User: What is the starting design, and how does it sit on the target?

Target, a YhcH/YjgK/YiaL family protein from Bacillota: MIIGNLLNIKEEIGLYPSGIQAGLKFLLETDLFSLSLGEHEIQGKQIYAKITEYETEPKEQRRPESHEKYIDIQYICSGEEMITSAPIAGIGEIDEDCLRERDILFYKNVAAETQVILTQGMFAVFFPWDVHRANCNASEQPNKIKKILLKISMDVLNS

Starting design, a 65-residue minibinder: RRYLSDEDDRRFRRLLTIVAQFLEYTRDPDSRRQVVDRAYDVARRTGSDELYRRVAEAVEELLAR

Predicted starting complex, target first:
């Protein structure tokens, strides 16, 4: 998991593989508040964005998940969200296998999670080896979130 | 005395965190070379010779793992 802030990304963007750079450039170059909800292609299905709005929930209601074909970049456009991460090594049982249809594995319970609060302008990068929960309450109250989820195919990470 | 400024120390730690993540899971020699080349390029753009030297040292240690 890599945590970043779009305010500092111009000096750091060169560290990322070209596929991730393309996603981060989309965040820099687009009027993010004008984007409609739903999917937007950046490079076909190899690199695309999903714009969503939702209310956060208690962490215990959020399922731990991972992806195999895509890297997630989760960028907070507005609101405040807690996310969790744990390395896939030493994770307990798989709860539901949705890899073929949705590129998702769901896990039962995950111990020793790192918790991070994301606010407007922040992003988290989740690799296939990062088990994570998103959409968690950052405080005791639900929060309204606008999120941009970038999906970067592992096939184009370094192209 | 070989101290980085507070900003260059932040950049150094930040750069290494990102590079270490990519090197941990990148096995292909050409892809690992690209990770290293990007790290050196970013460090050079700062204009700090001390930052560049520290990045080069730390990257060599990461590659030896």
């Amino acid at each position: 998991m890599i945590i970043g802030n779009l305010l500092n990304i111009k000096e750091e963007i060169g560290l990322y593989p070209s596929g991730i750079q393309a996603g981060l450039k989309f965040l820099l170059e687009t009027d993010l508040f004008s984007l409609s909800l739903g999917e937007h292609e950046i490079q076909g299905k190899q690199i695309y964005a999903k714009i969503t709005e939702y209310e956060t929930e208690p962490k215990e209601q959020r399922r731990p998940e991972s992806h195999e074909k895509y890297i997630d970049i989760q960028y907070i456009c507005s609101g405040e969200e807690m996310i969790t991460s744990a390395p896939i090594a030493g994770i307990g049982e798989i709860d539901e296998d949705c890899l073929r249809e949705r590129d998702i594995l769901f896990y039962k319970n995950v111990a020793a999670e790192t918790q991070v609060i994301l606010t407007q302008g922040m992003f988290a990068v989740f690799f296939p080896w990062d088990v994570h929960r998103a959409n968690c309450n950052a405080s005791e109250q639900p929060n309204k979130i606008k999120k941009i989820l970038l999906k970067i195919s592992m096939d184009v990470l370094n192209s | 005395r070989r101290y980085l400024s507070d900003e260059d120390d932040r950049r150094f730690r930040r750069l290494l965190t990102i590079v270490a993540q990519f090197l941990e899971y990148t096995r292909d020699p050409d892809s690992r070379r690209q990770v290293v080349d990007r790290a050196y390029d970013v460090a050079r753009r700062t204009g700090s010779d001390e930052l560049y030297r520290r990045v080069a040292e730390a990257v060599e240690e990461l590659l030896a793992r």

Model: The structures here are computed, and every statement about binding is a prediction drawn from a modeled interface, not a measurement.

The binder's first helix lays Leu15, Ile18, Phe22 and Tyr25 against a largely hydrophobic patch formed by the target's Ile2, Leu15, Tyr16, Pro17, Phe127 and Trp129. Alongside, binder Arg11 and Arg14 form salt bridges with the target's Glu11 and Glu12. From the second helix, Arg38 and Val42 cover the target's Gly14 and Leu15.

User: What happens on swapping binder arginine 11 to valine?

Model: Predicted binding is much weaker. Arg11 pairs with the target's Glu11, and with valine the complex has no reliable placement. A short, branched side chain cannot reach the acid and suits a helix poorly, either of which may contribute. The starting design remains the running best.

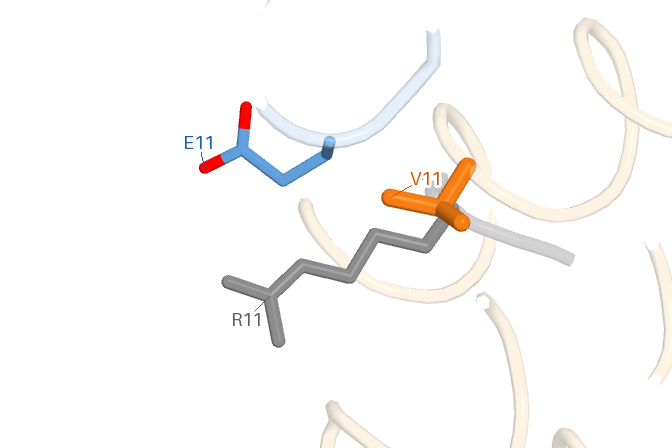
Arginine 11 to valine beside target Glu11, with the old side chain gray, the new one orange and target residues blue. Only one of the repeated predictions is pictured each time, with dashes for its possible hydrogen bonds; only those that persist from model to model count as bonds in the text.

User: And arginine 14 to lysine, in the same helix?

Model: This is a far poorer predicted binder, so the swap is dropped. Arg14 rests against the target's Glu12, forms a salt bridge with it and hydrogen bonds to the backbone of Ile3. With lysine, the binder's position becomes uncertain. The charge is unchanged, which suggests that arginine's broad, flat guanidinium group matters.

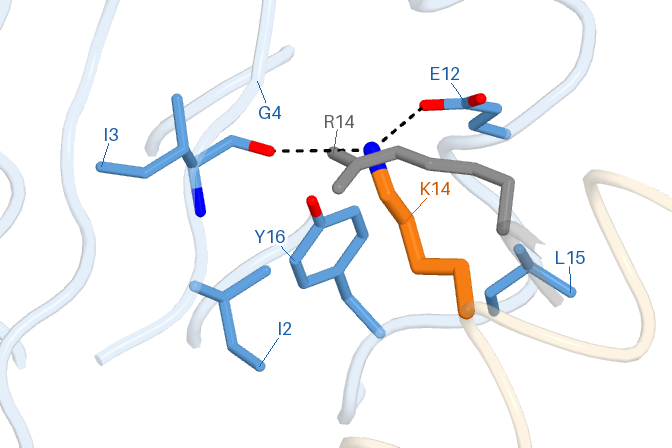
Arginine 14 to lysine, with target Ile3, Glu12 and their neighbors.

User: How about phenylalanine 22 to valine together with serine 31 to alanine?

Model: Predicted binding is about the same, and neither swap is kept. Phe22, in the first helix, spans the target's Ile2, Tyr16, Pro17 and Phe127, while valine reaches only Pro17. In the second helix, Ser31 grazes target Asn158 and alanine makes no lasting contact. Binder Ile18 and Tyr25 pick up contacts as Arg38 loses some, so the interface may be compensating, though the two swaps cannot be judged separately.

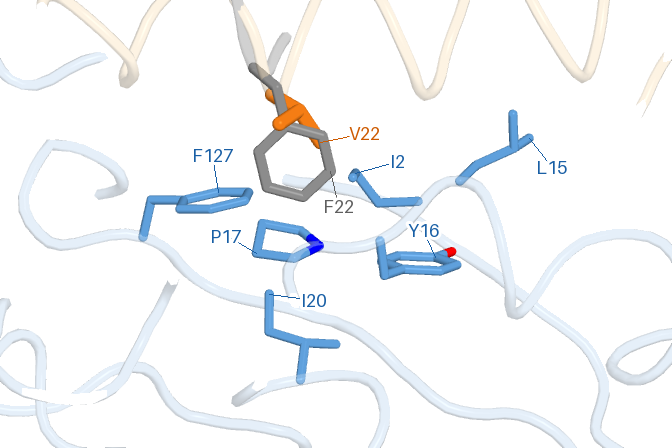
Phenylalanine 22 to valine, with target Ile2, Tyr16, Pro17 and Phe127.

User: What does isoleucine 18 to leucine do?

Model: It leaves predicted binding essentially unchanged. Leucine retains this first-helix position's contacts with the target's Ile2 and Leu15 and adds Glu12, with small shifts at binder Phe22 and Arg38. Either hydrophobic shape seems to fit, and Ile18 stays.

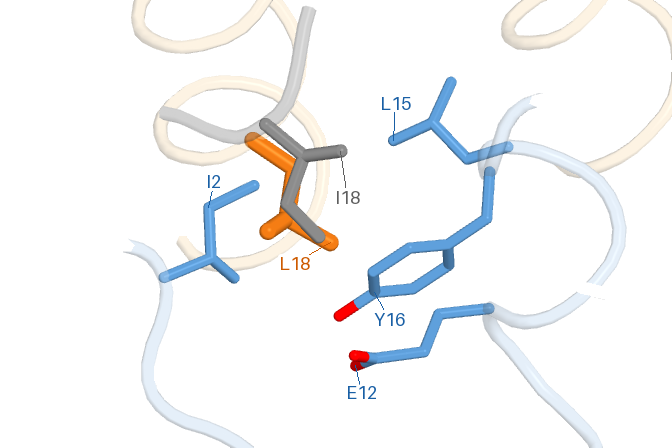
Isoleucine 18 to leucine, with target Ile2, Glu12, Leu15 and Tyr16.

User: What about serine 31 to glutamate?

Model: That design is expected to be a much stronger binder and becomes the running best. Both side chains only brush the target's Asn158, so the contacts do not explain the gain. Glutamate is longer and favors helices more than serine does, but any role for those properties is conjecture.

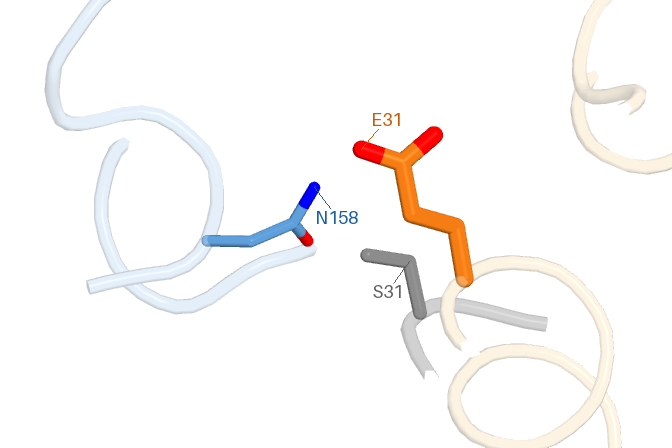
Serine 31 to glutamate near target Asn158.

User: With Glu31 in place, what comes of aspartate 49 to arginine?

Model: There is no real change in predicted binding. The position lies in the third helix, and neither residue holds any contact with the target, which probably explains why reversing the charge matters so little. Asp49 stays.

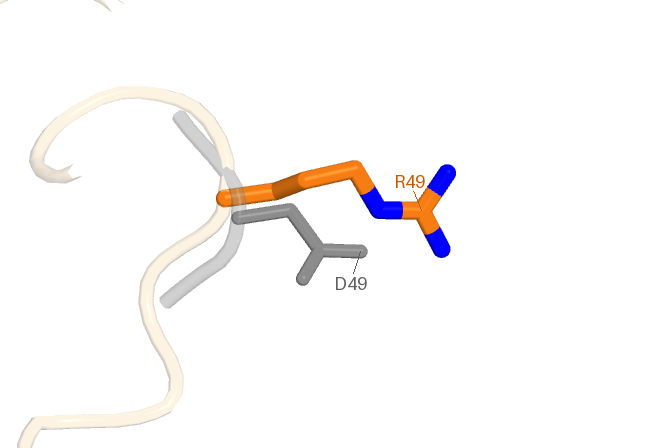
Aspartate 49 to arginine, with no target residue near enough to draw.

User: And glutamate 24 to alanine?

Model: Predicted binding holds level, and the running best stands. Although this position belongs to the first helix, neither glutamate nor alanine engages the target. Being on a binding helix does not make a side chain part of the interface.

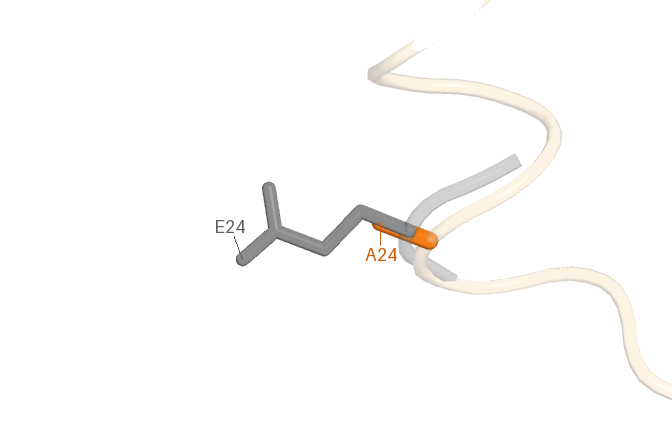
Glutamate 24 to alanine, with no target residue in drawing range.

User: How does glutamine 21 to arginine fare?

Model: The swap is predicted to strengthen binding and is carried forward. In the running best, Gln21 lies against the target's Ile2 and hydrogen bonds to the backbone of Met1. Arginine keeps the Ile2 contact but gives up the hydrogen bond, which binder Tyr25, one helical turn along, now makes instead. The benefit may come from that rearrangement.

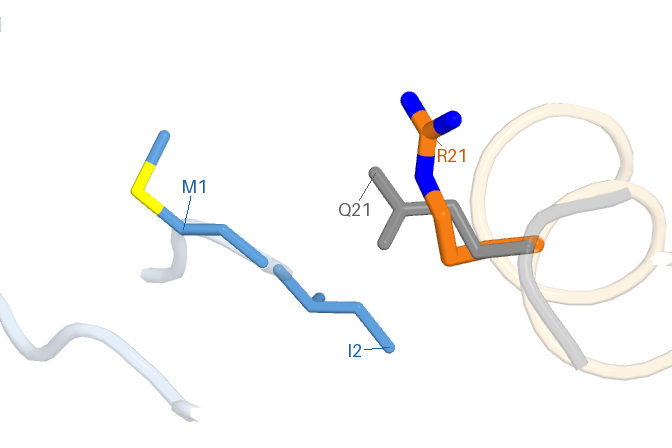
Glutamine 21 to arginine beside target Met1 and Ile2.

User: In the second helix, what about arginine 38 to histidine?

Model: Predicted binding is far weaker, so Arg38 stays. Arginine stretches along the target from Gly14 to Pro17 and hydrogen bonds to the backbone of Leu15. The histidine design yields no dependable binding arrangement. A short, rigid ring probably cannot both cover that stretch and reach its backbone.

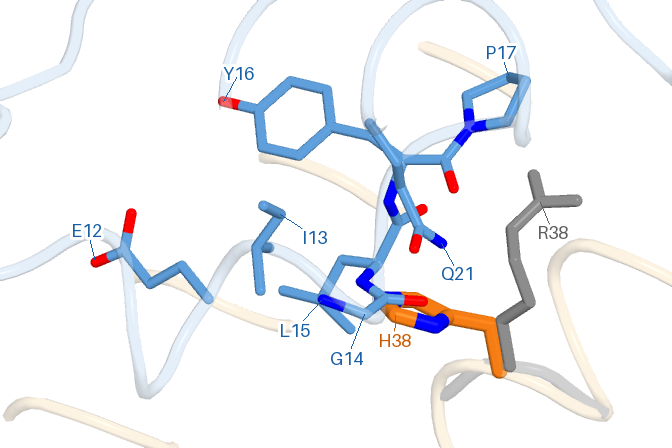
Arginine 38 to histidine, laid onto the earlier design's pose, with target Gly14, Leu15, Tyr16 and Pro17.

User: What does phenylalanine 22 to tyrosine give?

Model: A much poorer predicted binder, which is set aside. Phenylalanine nestles among the target's Ile2, Tyr16, Pro17 and Phe127, whereas the tyrosine design cannot be placed with confidence. The only addition is a hydroxyl, so this hydrophobic site may lack the room or the hydrogen-bond partner it needs.

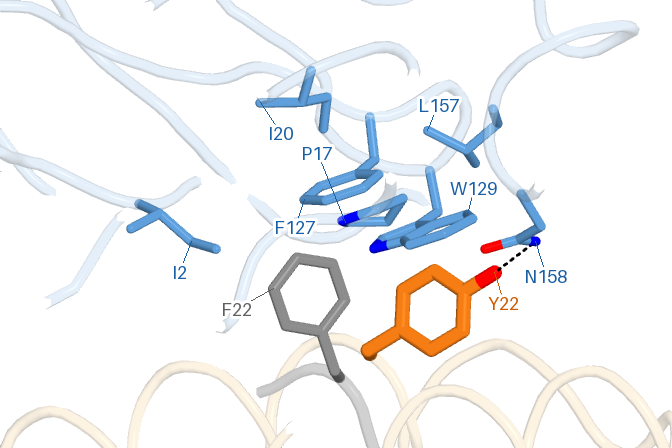
Phenylalanine 22 to tyrosine, with target Ile2, Pro17, Phe127 and Trp129.

User: How does arginine 14 to lysine do on the current running best?

Model: It is again predicted to weaken binding sharply, and Arg14 stays. This time lysine reproduces arginine's contacts with the target's Glu12 and the Ile3 backbone. Elsewhere, binder Tyr25 loses its hydrogen bond to Met1 and meets Met154, while Phe22 gains Ile20. These shifts do not clearly account for so large a drop, but both designs suggest that positive charge alone is insufficient here.

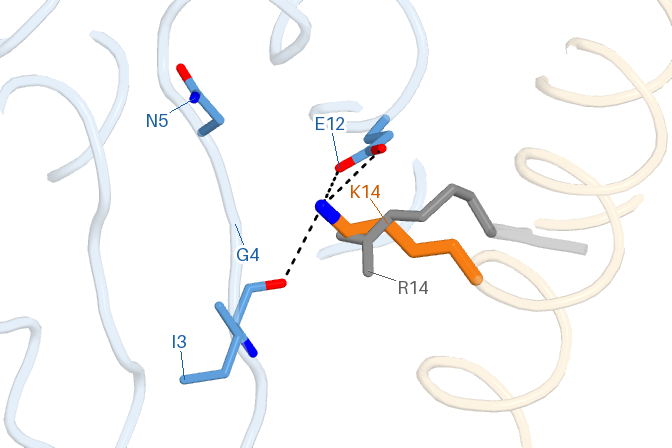
Arginine 14 to lysine, with target Ile3, Gly4, Asn5 and Glu12.

User: And phenylalanine 22 to glutamate?

Model: Expect a far weaker binder, leaving the running best as it is. The ring's contacts with the target's Ile2, Tyr16, Pro17 and Phe127 give way to an uncertain complex. Burying a carboxylate among nonpolar groups strips away its water with little in return, which is the likely problem.

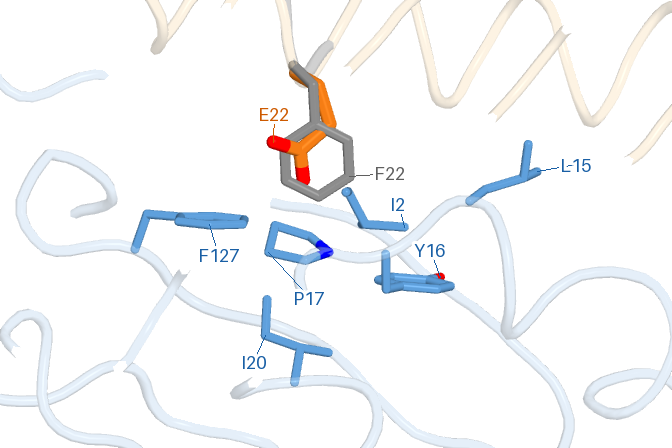
Phenylalanine 22 to glutamate, laid onto the earlier design's pose, with target Ile2, Tyr16, Pro17 and Phe127.

User: What about binder leucine 15 to phenylalanine along with phenylalanine 22 to leucine?

Model: This design is a better predicted binder, and both swaps enter the running best. Binder Leu15 touches only the target's Leu15, while phenylalanine also reaches Glu12, as binder Ile18 now does. Leu22 keeps the target's Ile2 and Pro17 but lets go of Tyr16 and Phe127. Moving bulk along the first helix may improve the fit, though neither swap can be credited alone.

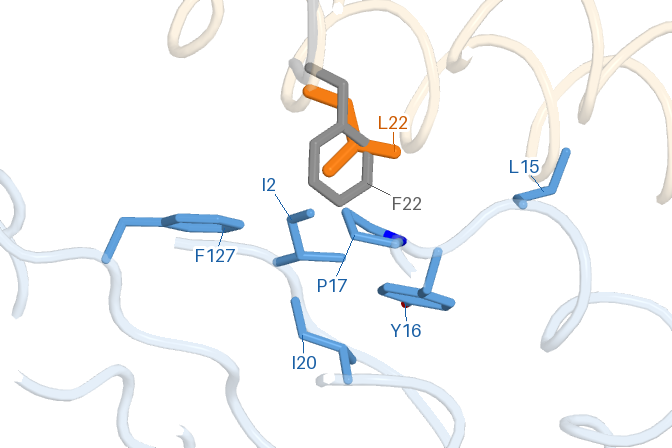
Phenylalanine 22 to leucine, with target Ile2, Tyr16, Pro17 and Phe127.

User: From there, what does glutamate 31 to leucine do?

Model: Predicted binding hardly moves, and Glu31 is retained. In the running best, glutamate now hydrogen bonds to the target's Asn158. Leucine simply leans against that residue, while binder Leu22 gains a contact with Phe127. The hydrogen bond therefore looks dispensable, and a side chain with enough reach may be all this position needs.

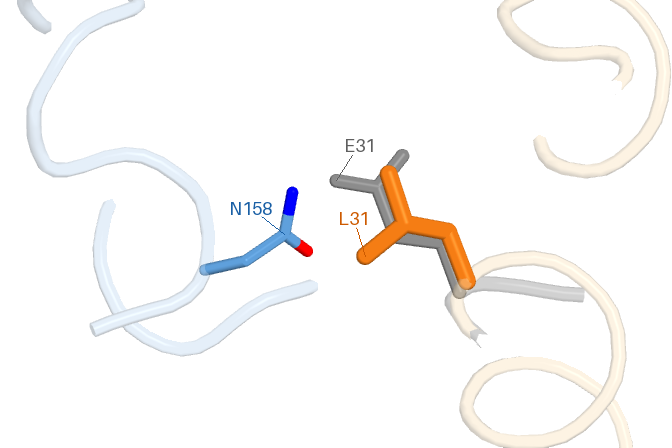
Glutamate 31 to leucine beside target Asn158.

User: And valine 19 to alanine?

Model: It is expected to bind about as well, so Val19 stays. This first-helix valine only skims the target's Leu15, and alanine loses that touch, while binder Leu22 reaches Phe127. So marginal a contact apparently contributes little.

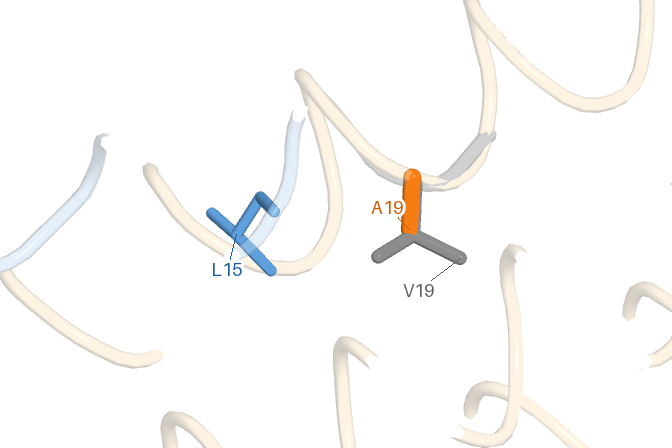
Valine 19 to alanine near target Leu15.

User: What happens with arginine 11 to leucine?

Model: Predicted binding is much the same, and Arg11 remains. Leucine replaces the salt bridge to the target's Glu11 with a nonpolar contact against it. Binder Phe15 loses Glu12 and Leu22 gains Phe127.

The salt bridge is thus not essential in this design, despite the earlier result with valine. Leucine's greater reach and helix preference could explain the difference, or the intervening swaps may have made the interface more tolerant.

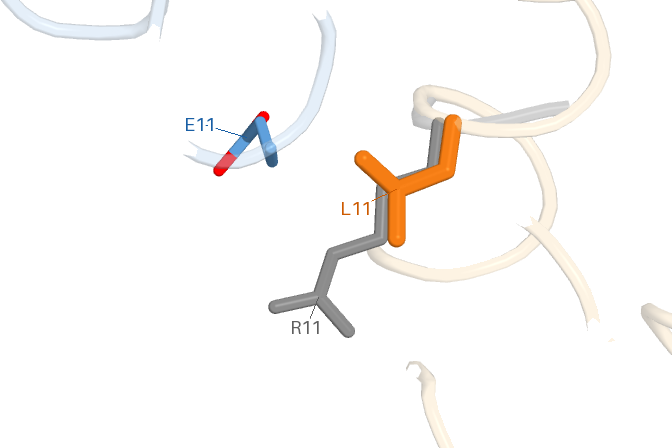
Arginine 11 to leucine beside target Glu11.

User: How about aspartate 6 to proline?

Model: The swap makes no appreciable difference to predicted binding and is not kept. Neither residue has a lasting target contact, although binder Leu22 again picks up Phe127. Proline often disrupts helices, but it is probably tolerated here because it sits near the start of the first one.

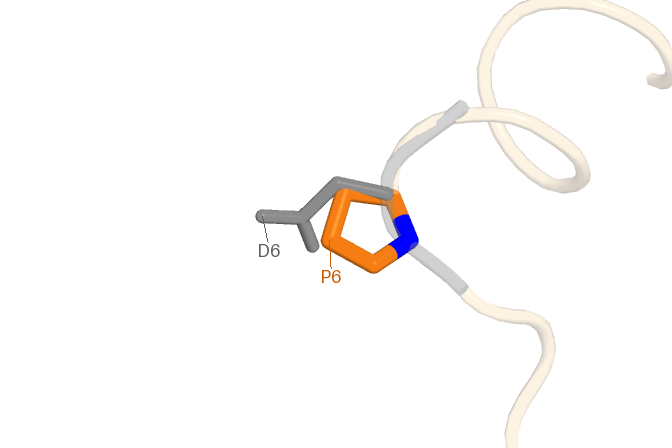
Aspartate 6 to proline, with no target residue close enough to show.

User: Which design comes out best overall?

Model: The one combining serine 31 to glutamate, glutamine 21 to arginine, leucine 15 to phenylalanine and phenylalanine 22 to leucine. Its interface is modeled with confidence, and its predicted binding is far stronger than the starting design's.

Final sequence: RRYLSDEDDRRFRRFLTIVARLLEYTRDPDERRQVVDRAYDVARRTGSDELYRRVAEAVEELLAR

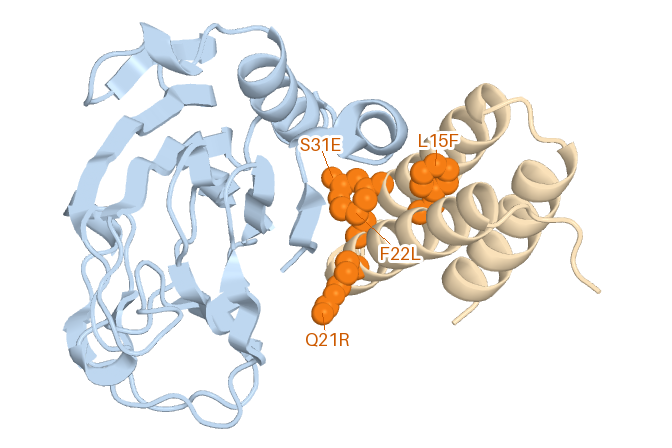
The whole final complex, with the target pale blue, the binder pale orange and side chains that differ from the start as orange spheres.

User: So what does this target want from a binder?

Model: The predictions favor a hydrophobic helix face over the target's Ile2, Leu15 and Pro17: binder Phe15 paired with Leu22, and isoleucine or leucine at 18. Val42 adds cover from the second helix.

Around that core, they favor arginine at binder position 14, for the target's Glu12 and Ile3 backbone, and at 38, for the stretch from Gly14 to Pro17. Arg21 is preferred to glutamine, with Tyr25 resting on the target's Phe127 and Trp129 and hydrogen bonding to Met1 and Asp130. Position 31, near target Asn158, takes glutamate or leucine. Binder Arg10 and Arg11 both pair with target Glu11, though leucine also serves at 11. The swaps tried at binder positions 6, 19, 24 and 49 matter little.

The predictions argue against lysine at 14, histidine at 38, tyrosine or glutamate at 22 and, at least in the starting design, valine at 11.